# Reading a series of minibinder mutants against a CopY family regulator

The target is a CopY family transcriptional regulator from Actinomycetes.

Target sequence: MRPFGELEAEIMRVVWQSEEPLTARSLTDRLAEQRPLAVTTVMTITERLREKGWLTRAKDGRSFRYSAARSADDYTADLMSRALEASTDPANALARFAGRLSSQEAAALREALNQSPPDSAATDRR

Starting binder sequence: SKELARIYADHDRKAAKLSKSFNKDMAKAYKKFAKKGGSPEEEKENPDIIDDIAFDAEEEFLKKRGKANKDLAKAEAKAAQ

In silico complex, binder last:
């Protein structure tokens, strides 16, 4: 998967930060503070994001509302996985990446990797 | 390839037509709302009025856009064979 284009990223940021599903008009209004766009442009990009599996569209009465199908963390993880898949030496790439982490990032990674072995079935589906 | 460039150009042309059609539909919808005595005050009292005015135009745009995107994907796949 390629990274989001600038407008795709802005739309996803707004949707990920929202507590409720948004109409194309609500998206357009929120984006207008930084980048005024025609609503048809917003609808075009949201439809492409829906087709790529990043948004879902639901009809709610006489309105169409969008919500995120995948999280921002899923997007970041997907980009990291694809970068690793493209590497000719994934083990070395991981070692170099780990060496560049902040202390907080390294602690978060260490905690995730150090999950309790007796409860691994509770975190994995059988 | 020259075929892929033509496919993308046709798609872009269709997209521009859809945007123009949407804008015309929205202009008609707002005229209807005004003719029925619709007002900014009604808009404030019913936050769904804008969504309702736009619904038919949005539904048509999304339907035609979805079809155009499907047609593009099929044309891309065929050109890649």
């Amino acid at each position: 998967m390629r990274p989001f284009g600038e407008l795709e990223a802005e739309i996803m940021r707004v949707v990920w930060q929202s507590e409720e599903p948004l109409t194309a008009r609500s998206l357009t209004d929120r984006l207008a503070e930084q980048r005024p766009l025609a609503v048809t442009t917003v609808m075009t990009i949201t439809e492409r994001l829906r087709e790529k599996g990043w948004l879902t569209r639901a009809k709610d009465g006489r309105s169409f509302r969008y919500s995120a199908a995948r999280s921002a963390d899923d997007y970041t993880a997907d980009l990291m996985s694809r970068a690793l898949e493209a590497s000719t030496d994934p083990a070395n790439a991981l070692a170099r990446f780990a060496g560049r982490l902040s202390s907080q990032e390294a602690a978060a990674l260490r905690e995730a990797l150090n999950q309790s072995p007796p409860d691994s079935a509770a975190t994995d589906r059988r | 390839s020259k075929e892929l460039a033509r496919i993308y150009a046709d798609h872009d042309r269709k997209a521009a037509k859809l945007s123009k059609s949407f804008n015309k539909d929205m202009a008609k919808a707002y005229k209807k709302f005004a003719k029925k005595g619709g007002s900014p005050e009604e808009e404030k009292e019913n936050p769904d009025i804008i969504d309702d005015i736009a619904f038919d135009a949005e539904e048509e745009f999304l339907k035609k856009r979805g079809k155009a995107n499907k047609d593009l994907a099929k044309a891309e796949a065929k050109a890649a064979q």

Every structure and binding outcome here comes from computation rather than experiment.

## Mutant 1: F55D

The starting design is our first reference, meaning the best design so far. Its F55, on helix 3, rests against target K59, R62 and F64. In predicted binding, F55D is a step back from the reference.

The mutant cannot be placed on the target with confidence. A phenyl ring can cover both an aromatic neighbour and the hydrocarbon stems of lysine and arginine. Aspartate probably cannot replace that surface, however suitable its charge looks.

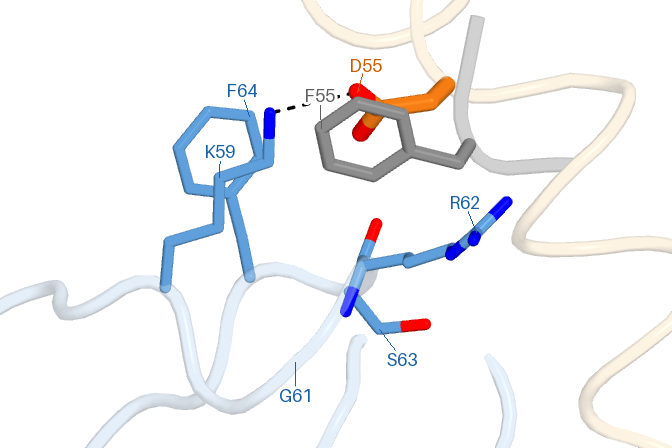
Binder F55D beside target K59, G61, R62, S63 and F64, with the old side chain gray, the new one orange and target residues blue. Dashes in these pictures mark polar contacts in a single prediction; some don't hold up in repeat predictions, and the text doesn't count them.

## Mutant 2: A15V

Binder A15, on helix 1, has no stable contact with the target. With A15V, the predicted interaction is reinforced, and this mutant becomes the reference.

Valine makes no lasting contact either, although binder R65 gains a salt bridge to target E51. The larger side chain may adjust the binder's own packing, but the contacts do not establish a cause.

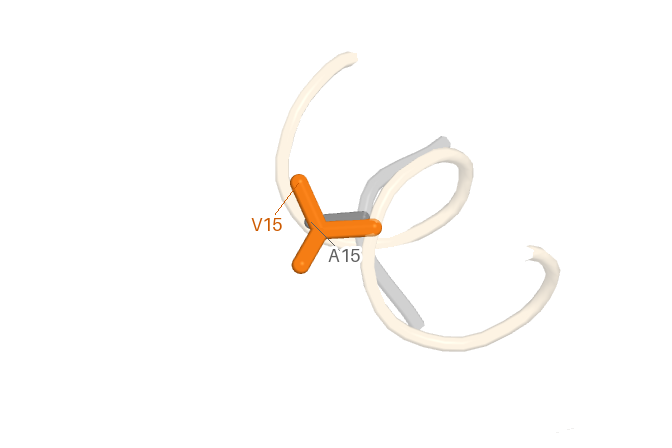
Binder A15V, with no target residue near enough to draw.

## Mutant 3: F22M

Binder F22, on helix 1, lies against target V39, T40 and M43. Consider F22M, which is predicted to worsen binding greatly.

No reliable binding pose emerges. Methionine is still hydrophobic, so the likely problem is shape: a flexible chain may cover this helical patch less well than a broad, rigid ring.

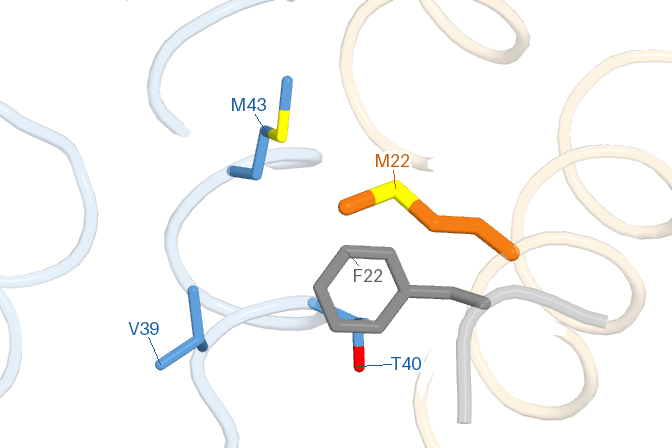
Binder F22M beside target V39, T40 and M43.

## Mutant 4: M26Y

Binder M26, one turn further along helix 1, only grazes target R25. M26Y is expected to make the design a much looser binder than the reference.

Tyrosine finds no consistent partner. Binder D52 gains a backbone hydrogen bond with target R62 and binder E58 meets target F64, while binder F61 loses target T40. These scattered changes suggest that the bulky ring shifts how the binder sits.

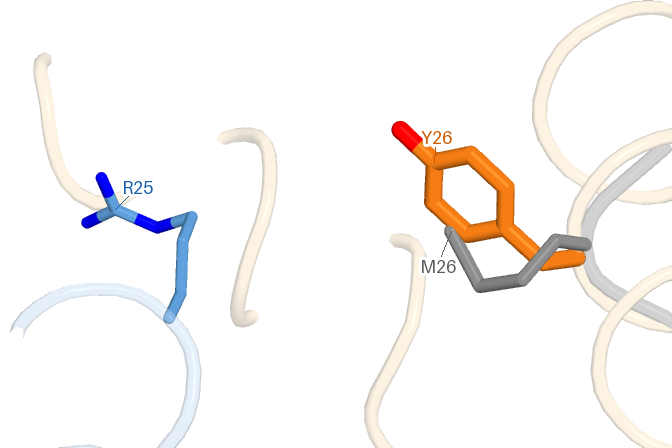
Binder M26Y near target R25.

## Mutant 5: F55D with V15 present

In the reference carrying V15, binder F55 still lies against target K59, R62 and F64. Here F55D is a large regression in predicted binding.

Again the binding pose is uncertain. Whatever valine contributes, it does not appear to compensate for removing this ring.

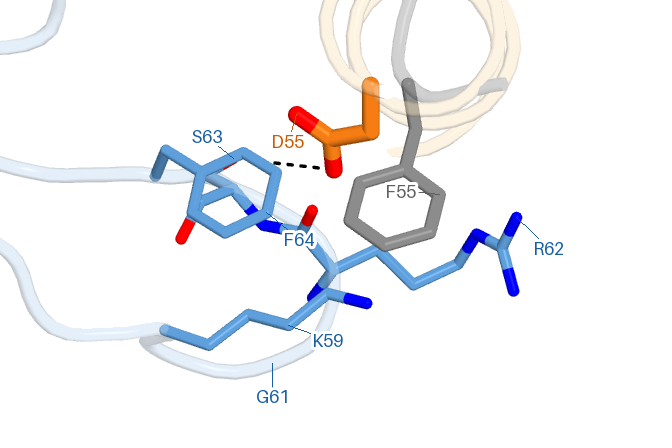
Binder F55D with target K59, G61, R62, S63 and F64.

## Mutant 6: D56E

Binder D56, on helix 3, forms a salt bridge with R62 in a target loop. D56E undermines the modelled interaction.

Glutamate keeps the bridge, but binder D51 loses contact with target S63. The extra methylene may preserve the charge pair at the cost of a poorer fit nearby. Even a conservative mutation changes geometry.

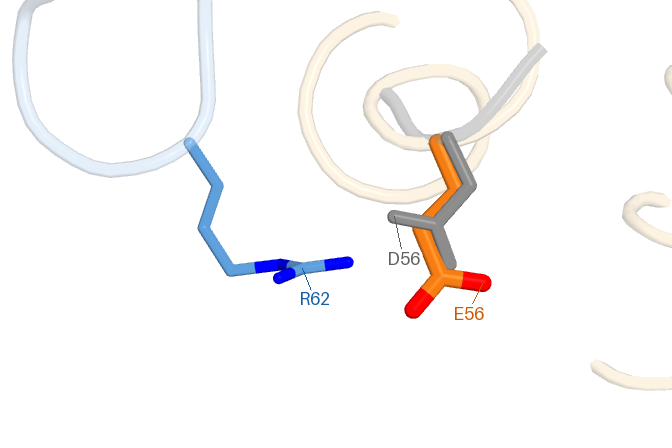
Binder D56E beside target R62.

## Mutant 7: S19T

Binder S19, on helix 1, sits against target T40. Consider S19T, which tends to worsen binding in the predictions.

Threonine touches the same residue, while the salt bridge from binder R65 to target E51 disappears. The added methyl group may crowd a close approach between helices, though the contacts leave the cause unclear.

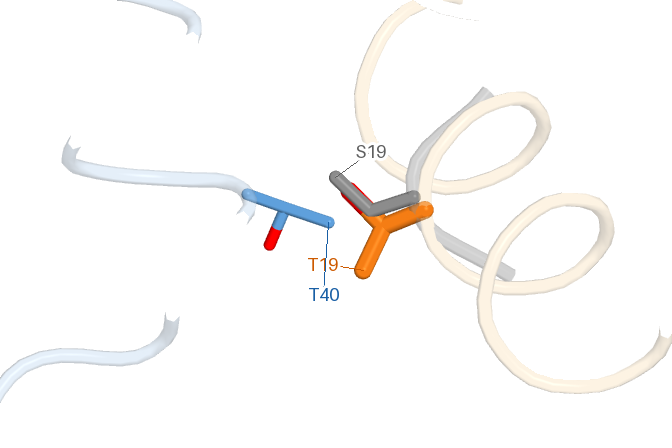
Binder S19T beside target T40.

## Mutant 8: D52Y

Binder D52, on helix 3, both leans on target R62 and forms a salt bridge with it. D52Y is predicted to give a looser binder than the reference.

Tyrosine keeps the packing but cannot pair charges. Binder D48 gains a salt bridge to target R65, and binder D51 trades target S63 for packing and a hydrogen bond with target T23. These gains apparently do not repay the loss of an acid beside target R62.

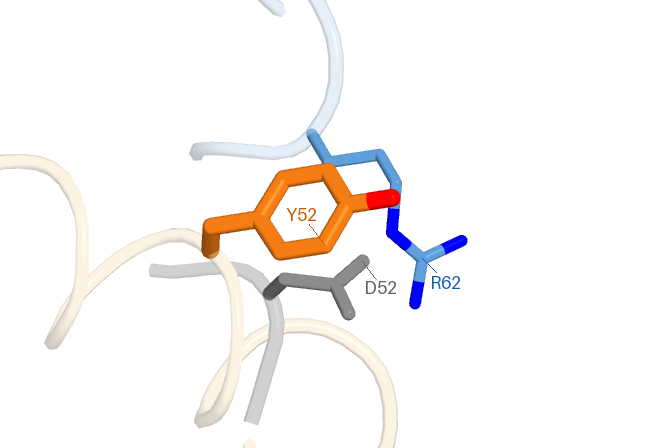
Binder D52Y beside target R62.

## Mutant 9: E58V/R65D

On helix 3, binder E58 touches target M43. Binder R65 lies along target T44 and E47, hydrogen-bonds to the backbone of that threonine and forms a salt bridge with target E51, while sitting near the like charge of target R48. In predicted binding, E58V/R65D falls far behind the reference.

The mutant has no dependable pose. Aspartate would bring negative charge near target E47 and E51, and valine is shorter and less suited to a helix than glutamate. Either could hurt, and this pair cannot separate them.

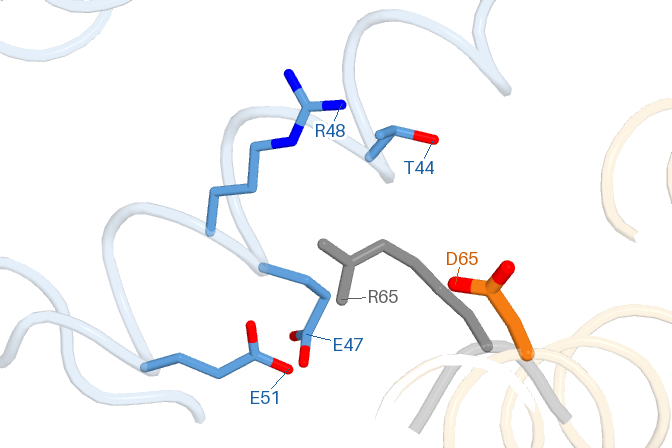
Binder R65D laid onto the earlier design's pose, with target T44, E47, R48 and E51.

## Mutant 10: F33Y/E60K

Neither binder F33, on helix 1, nor binder E60, on helix 3, keeps a contact with the target. With F33Y/E60K, the computed interaction is strengthened, and both mutations join V15 in the reference.

The new side chains also lack stable target partners, so contacts do not explain the gain. An effect on the binder's fold or overall charge is possible, but neither mutation can be credited alone.

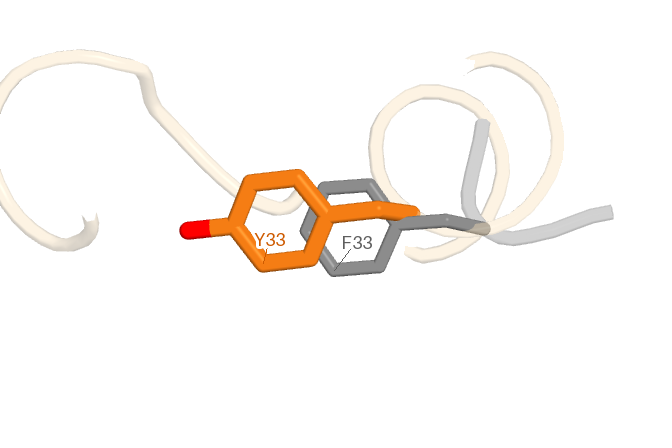
Binder F33Y, with no target residue close enough to show.

## Mutant 11: F55E

Binder F55 still covers target K59, R62 and F64 in the new reference. Consider F55E, which is expected to weaken binding sharply.

The complex cannot be modelled with confidence. Glutamate reaches further than aspartate, yet neither acid substitutes for phenylalanine. This supports the idea that the site needs nonpolar surface despite its positive charges.

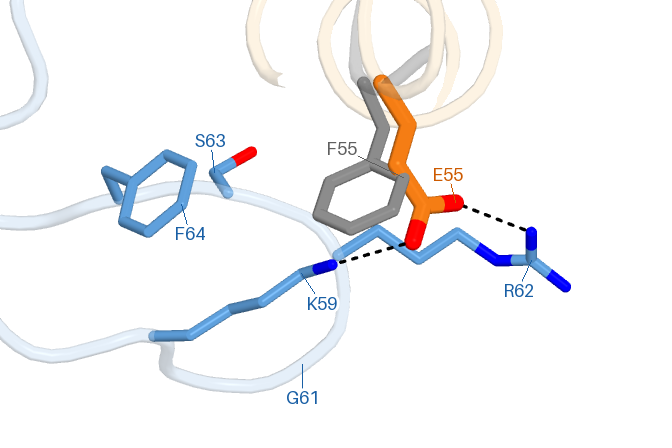
Binder F55E among target K59, G61, R62, S63 and F64.

## Mutant 12: L62T

Binder L62, on helix 3, nestles against target E47, R57 and F64. By prediction, L62T makes the design a far looser binder than the reference.

No convincing pose is found. Threonine is shorter, more polar and less favorable in a helix, so it probably leaves this space poorly filled.

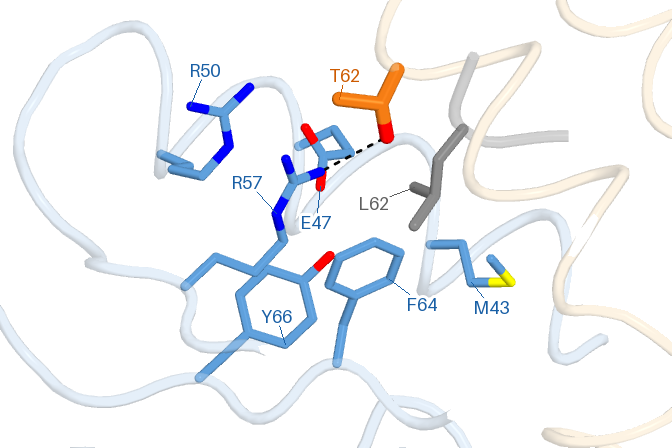
Binder L62T with target M43, E47, R50, R57, F64 and Y66.

## Mutant 13: D56S/E59D

On helix 3, binder D56 pairs with target R62, and binder E59 rests on target F64. D56S/E59D is a large step down from the reference in computed binding.

Serine loses the salt bridge, while aspartate still touches target F64. Further away, binder R65 leaves target E47, and binder N69 loses its hydrogen bond to target E51. The missing charge pair is a plausible cause, but shortening binder residue 59 may also matter.

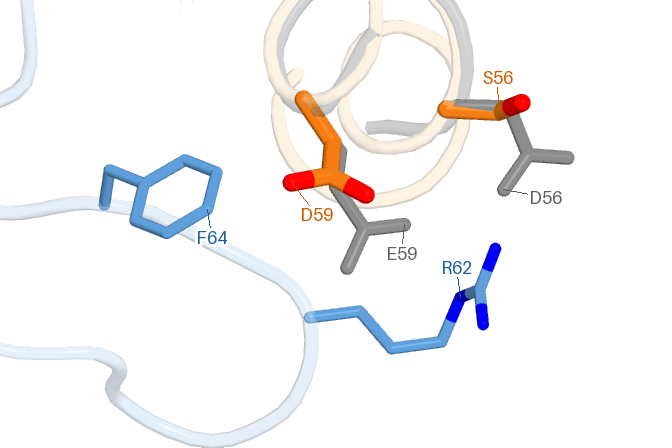
Binder D56S/E59D beside target R62 and F64.

## Mutant 14: L62R

We return to binder L62 and its neighbours, target E47, R57 and F64. Due to L62R, the predicted interaction is severely undermined.

The binder's placement is again uncertain. Arginine could in principle pair with target E47, but it would also bring positive charge toward target R57. Together with L62T, this suggests a preference for a nonpolar side chain of about leucine's size.

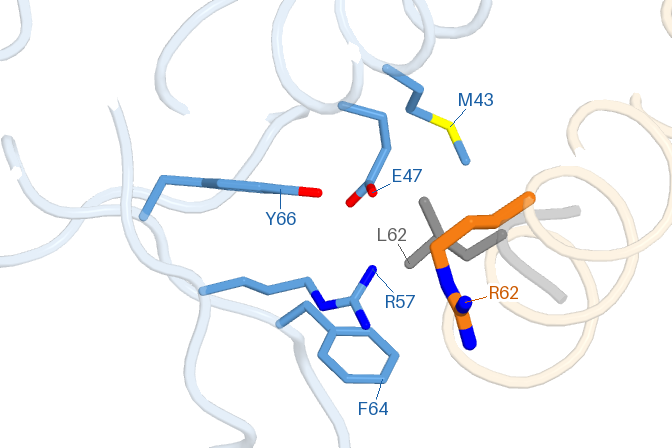
Binder L62R with target M43, E47, R57, F64 and Y66.

## Mutant 15: E58Q

Binder E58 rests against target M43. Consider E58Q, which removes a charge with little change in shape and is predicted to worsen binding greatly.

Glutamine touches target M43 and F64, but other contacts rearrange. Binder S19 loses its hydrogen bond and packing with target T40, and binder F22 loses target V39. Instead, binder N23 hydrogen-bonds to target T40, the backbone of binder P47 bonds to target R25, and binder D51 touches target T23. Glutamate may therefore help hold the binder in a position that seats helix 1 well.

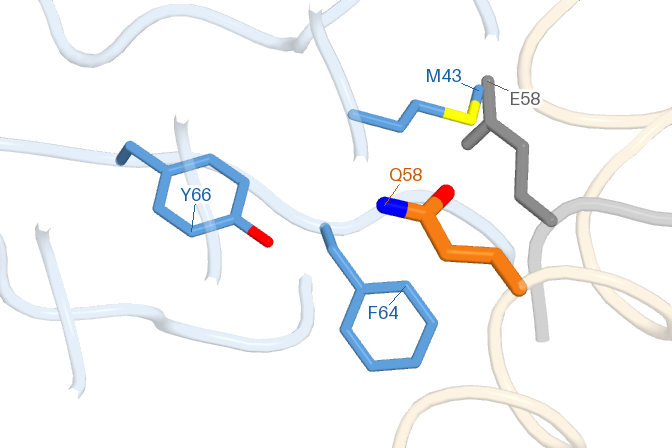
Binder E58Q beside target M43, F64 and Y66.

## Mutant 16: N69Y

Binder N69, on helix 3, hydrogen-bonds to target E51. N69Y is expected to make the binder neither appreciably tighter nor looser, so the reference keeps asparagine.

Tyrosine lies against target E51 without the hydrogen bond, and binder D51 gains a salt bridge to target R25. The original bond may contribute little, or the new contacts may offset its loss.

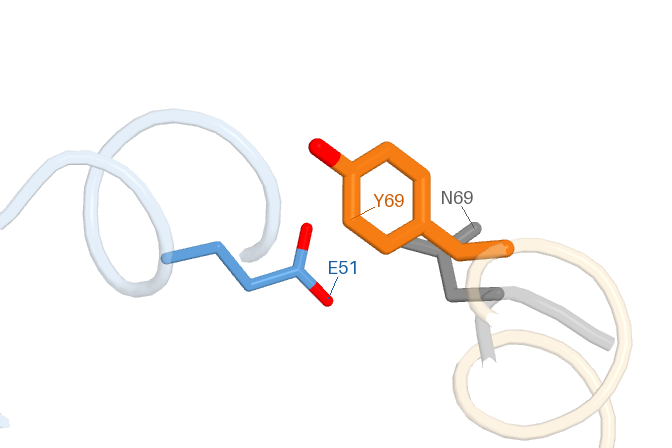
Binder N69Y beside target E51.

## Mutant 17: D56K/E58Q

Binder D56 forms its salt bridge with target R62, while binder E58 touches target M43. D56K/E58Q is a major regression in predicted binding.

There is no trustworthy pose to inspect. Lysine would replace attraction to target R62 with repulsion. However, E58Q alone already gives a large predicted loss, so we cannot tell how much lysine adds.

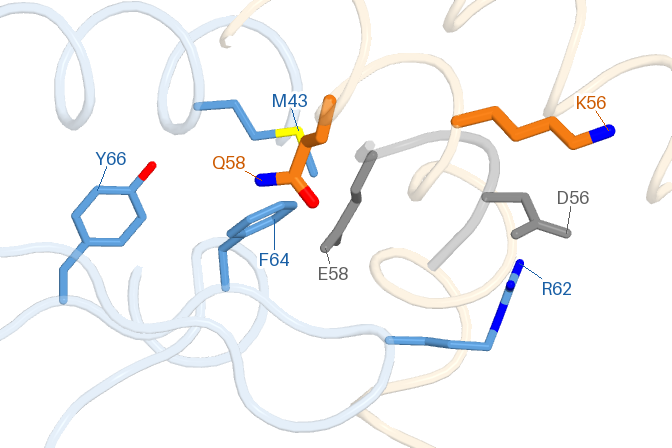
Binder D56K/E58Q with target M43, R62, F64 and Y66.

## Mutant 18: R65L

Binder R65 lies along target T44 and E47 and forms a salt bridge with target E51. With R65L, the modelled interaction is reinforced, and leucine enters the reference.

Leucine keeps both packing partners without the bridge. Binder N69 now also rests against target E51, while binder L62 loses target E47. The useful part of arginine may have been its hydrocarbon stem. Leucine offers similar surface without the cost of stripping water from a charge or holding it near target R48.

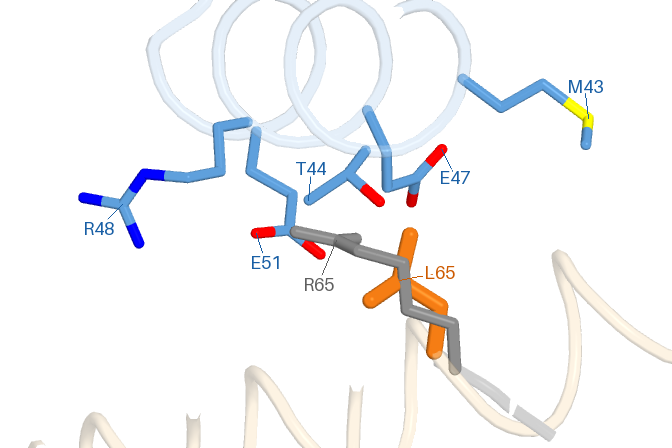
Binder R65L with target M43, T44, E47, R48 and E51.

## Mutant 19: D52E/E59Q

Binder D52 pairs with target R62, and binder E59 touches target F64. Consider D52E/E59Q, which leaves predicted binding about the same and is not carried forward.

Binder E52 keeps the salt bridge and adds packing against target R62, while binder Q59 still meets target F64. Binder D51 loses its bridge to target R65. The pair is probably tolerated because each position retains its interaction, although opposing effects could cancel.

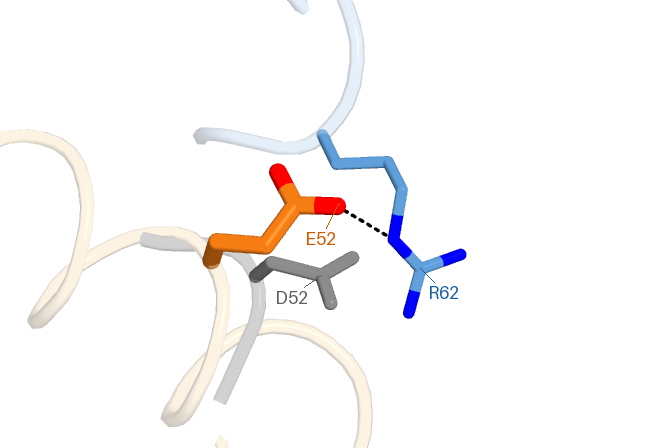
Binder D52E beside target R62.

## The final design

The best design in the series is mutant 18, which carries A15V/F33Y/E60K/R65L. It is predicted to bind far better than the start, and its interface is modelled with confidence.

Final binder sequence: SKELARIYADHDRKVAKLSKSFNKDMAKAYKKYAKKGGSPEEEKENPDIIDDIAFDAEEKFLKKLGKANKDLAKAEAKAAQ

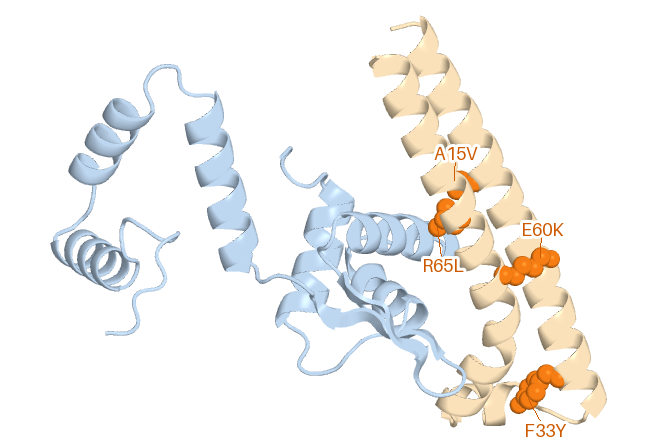
The final complex, with the target pale blue, the binder pale orange and the side chains changed by A15V/F33Y/E60K/R65L as orange spheres.

## What this target wants from a binder

The predictions favor well-shaped nonpolar side chains on helices 1 and 3. These are an aromatic ring at binder position 22 against target V39, T40 and M43, another at binder 55 against target K59, R62 and F64, and leucine at binder 62 against target R57 and F64. At binder 65, leucine is preferred to arginine beside target T44 and E47. Binder I50, D51 and F61 also contact the target, but their preferences are untested.

Around this core, the predictions favor acids at binder 52 and 56 facing target R62, with aspartate preferred at 56. They also favor a small serine at binder 19 and glutamate at binder 58. Binder 69 accepts tyrosine, and binder 52 and 59 accept E and Q together. Away from direct contact, they favor binder V15 and the Y33/K60 pair, for unresolved reasons.

The changes to avoid in the binder, by these predictions, are acids at 55, polar or charged replacements at 62, methionine at 22, a bulky ring at 26 and removal of the negative charge at 52 or 58. Several charged target residues appear to serve as packing surfaces, so an opposite charge is not automatically their best partner.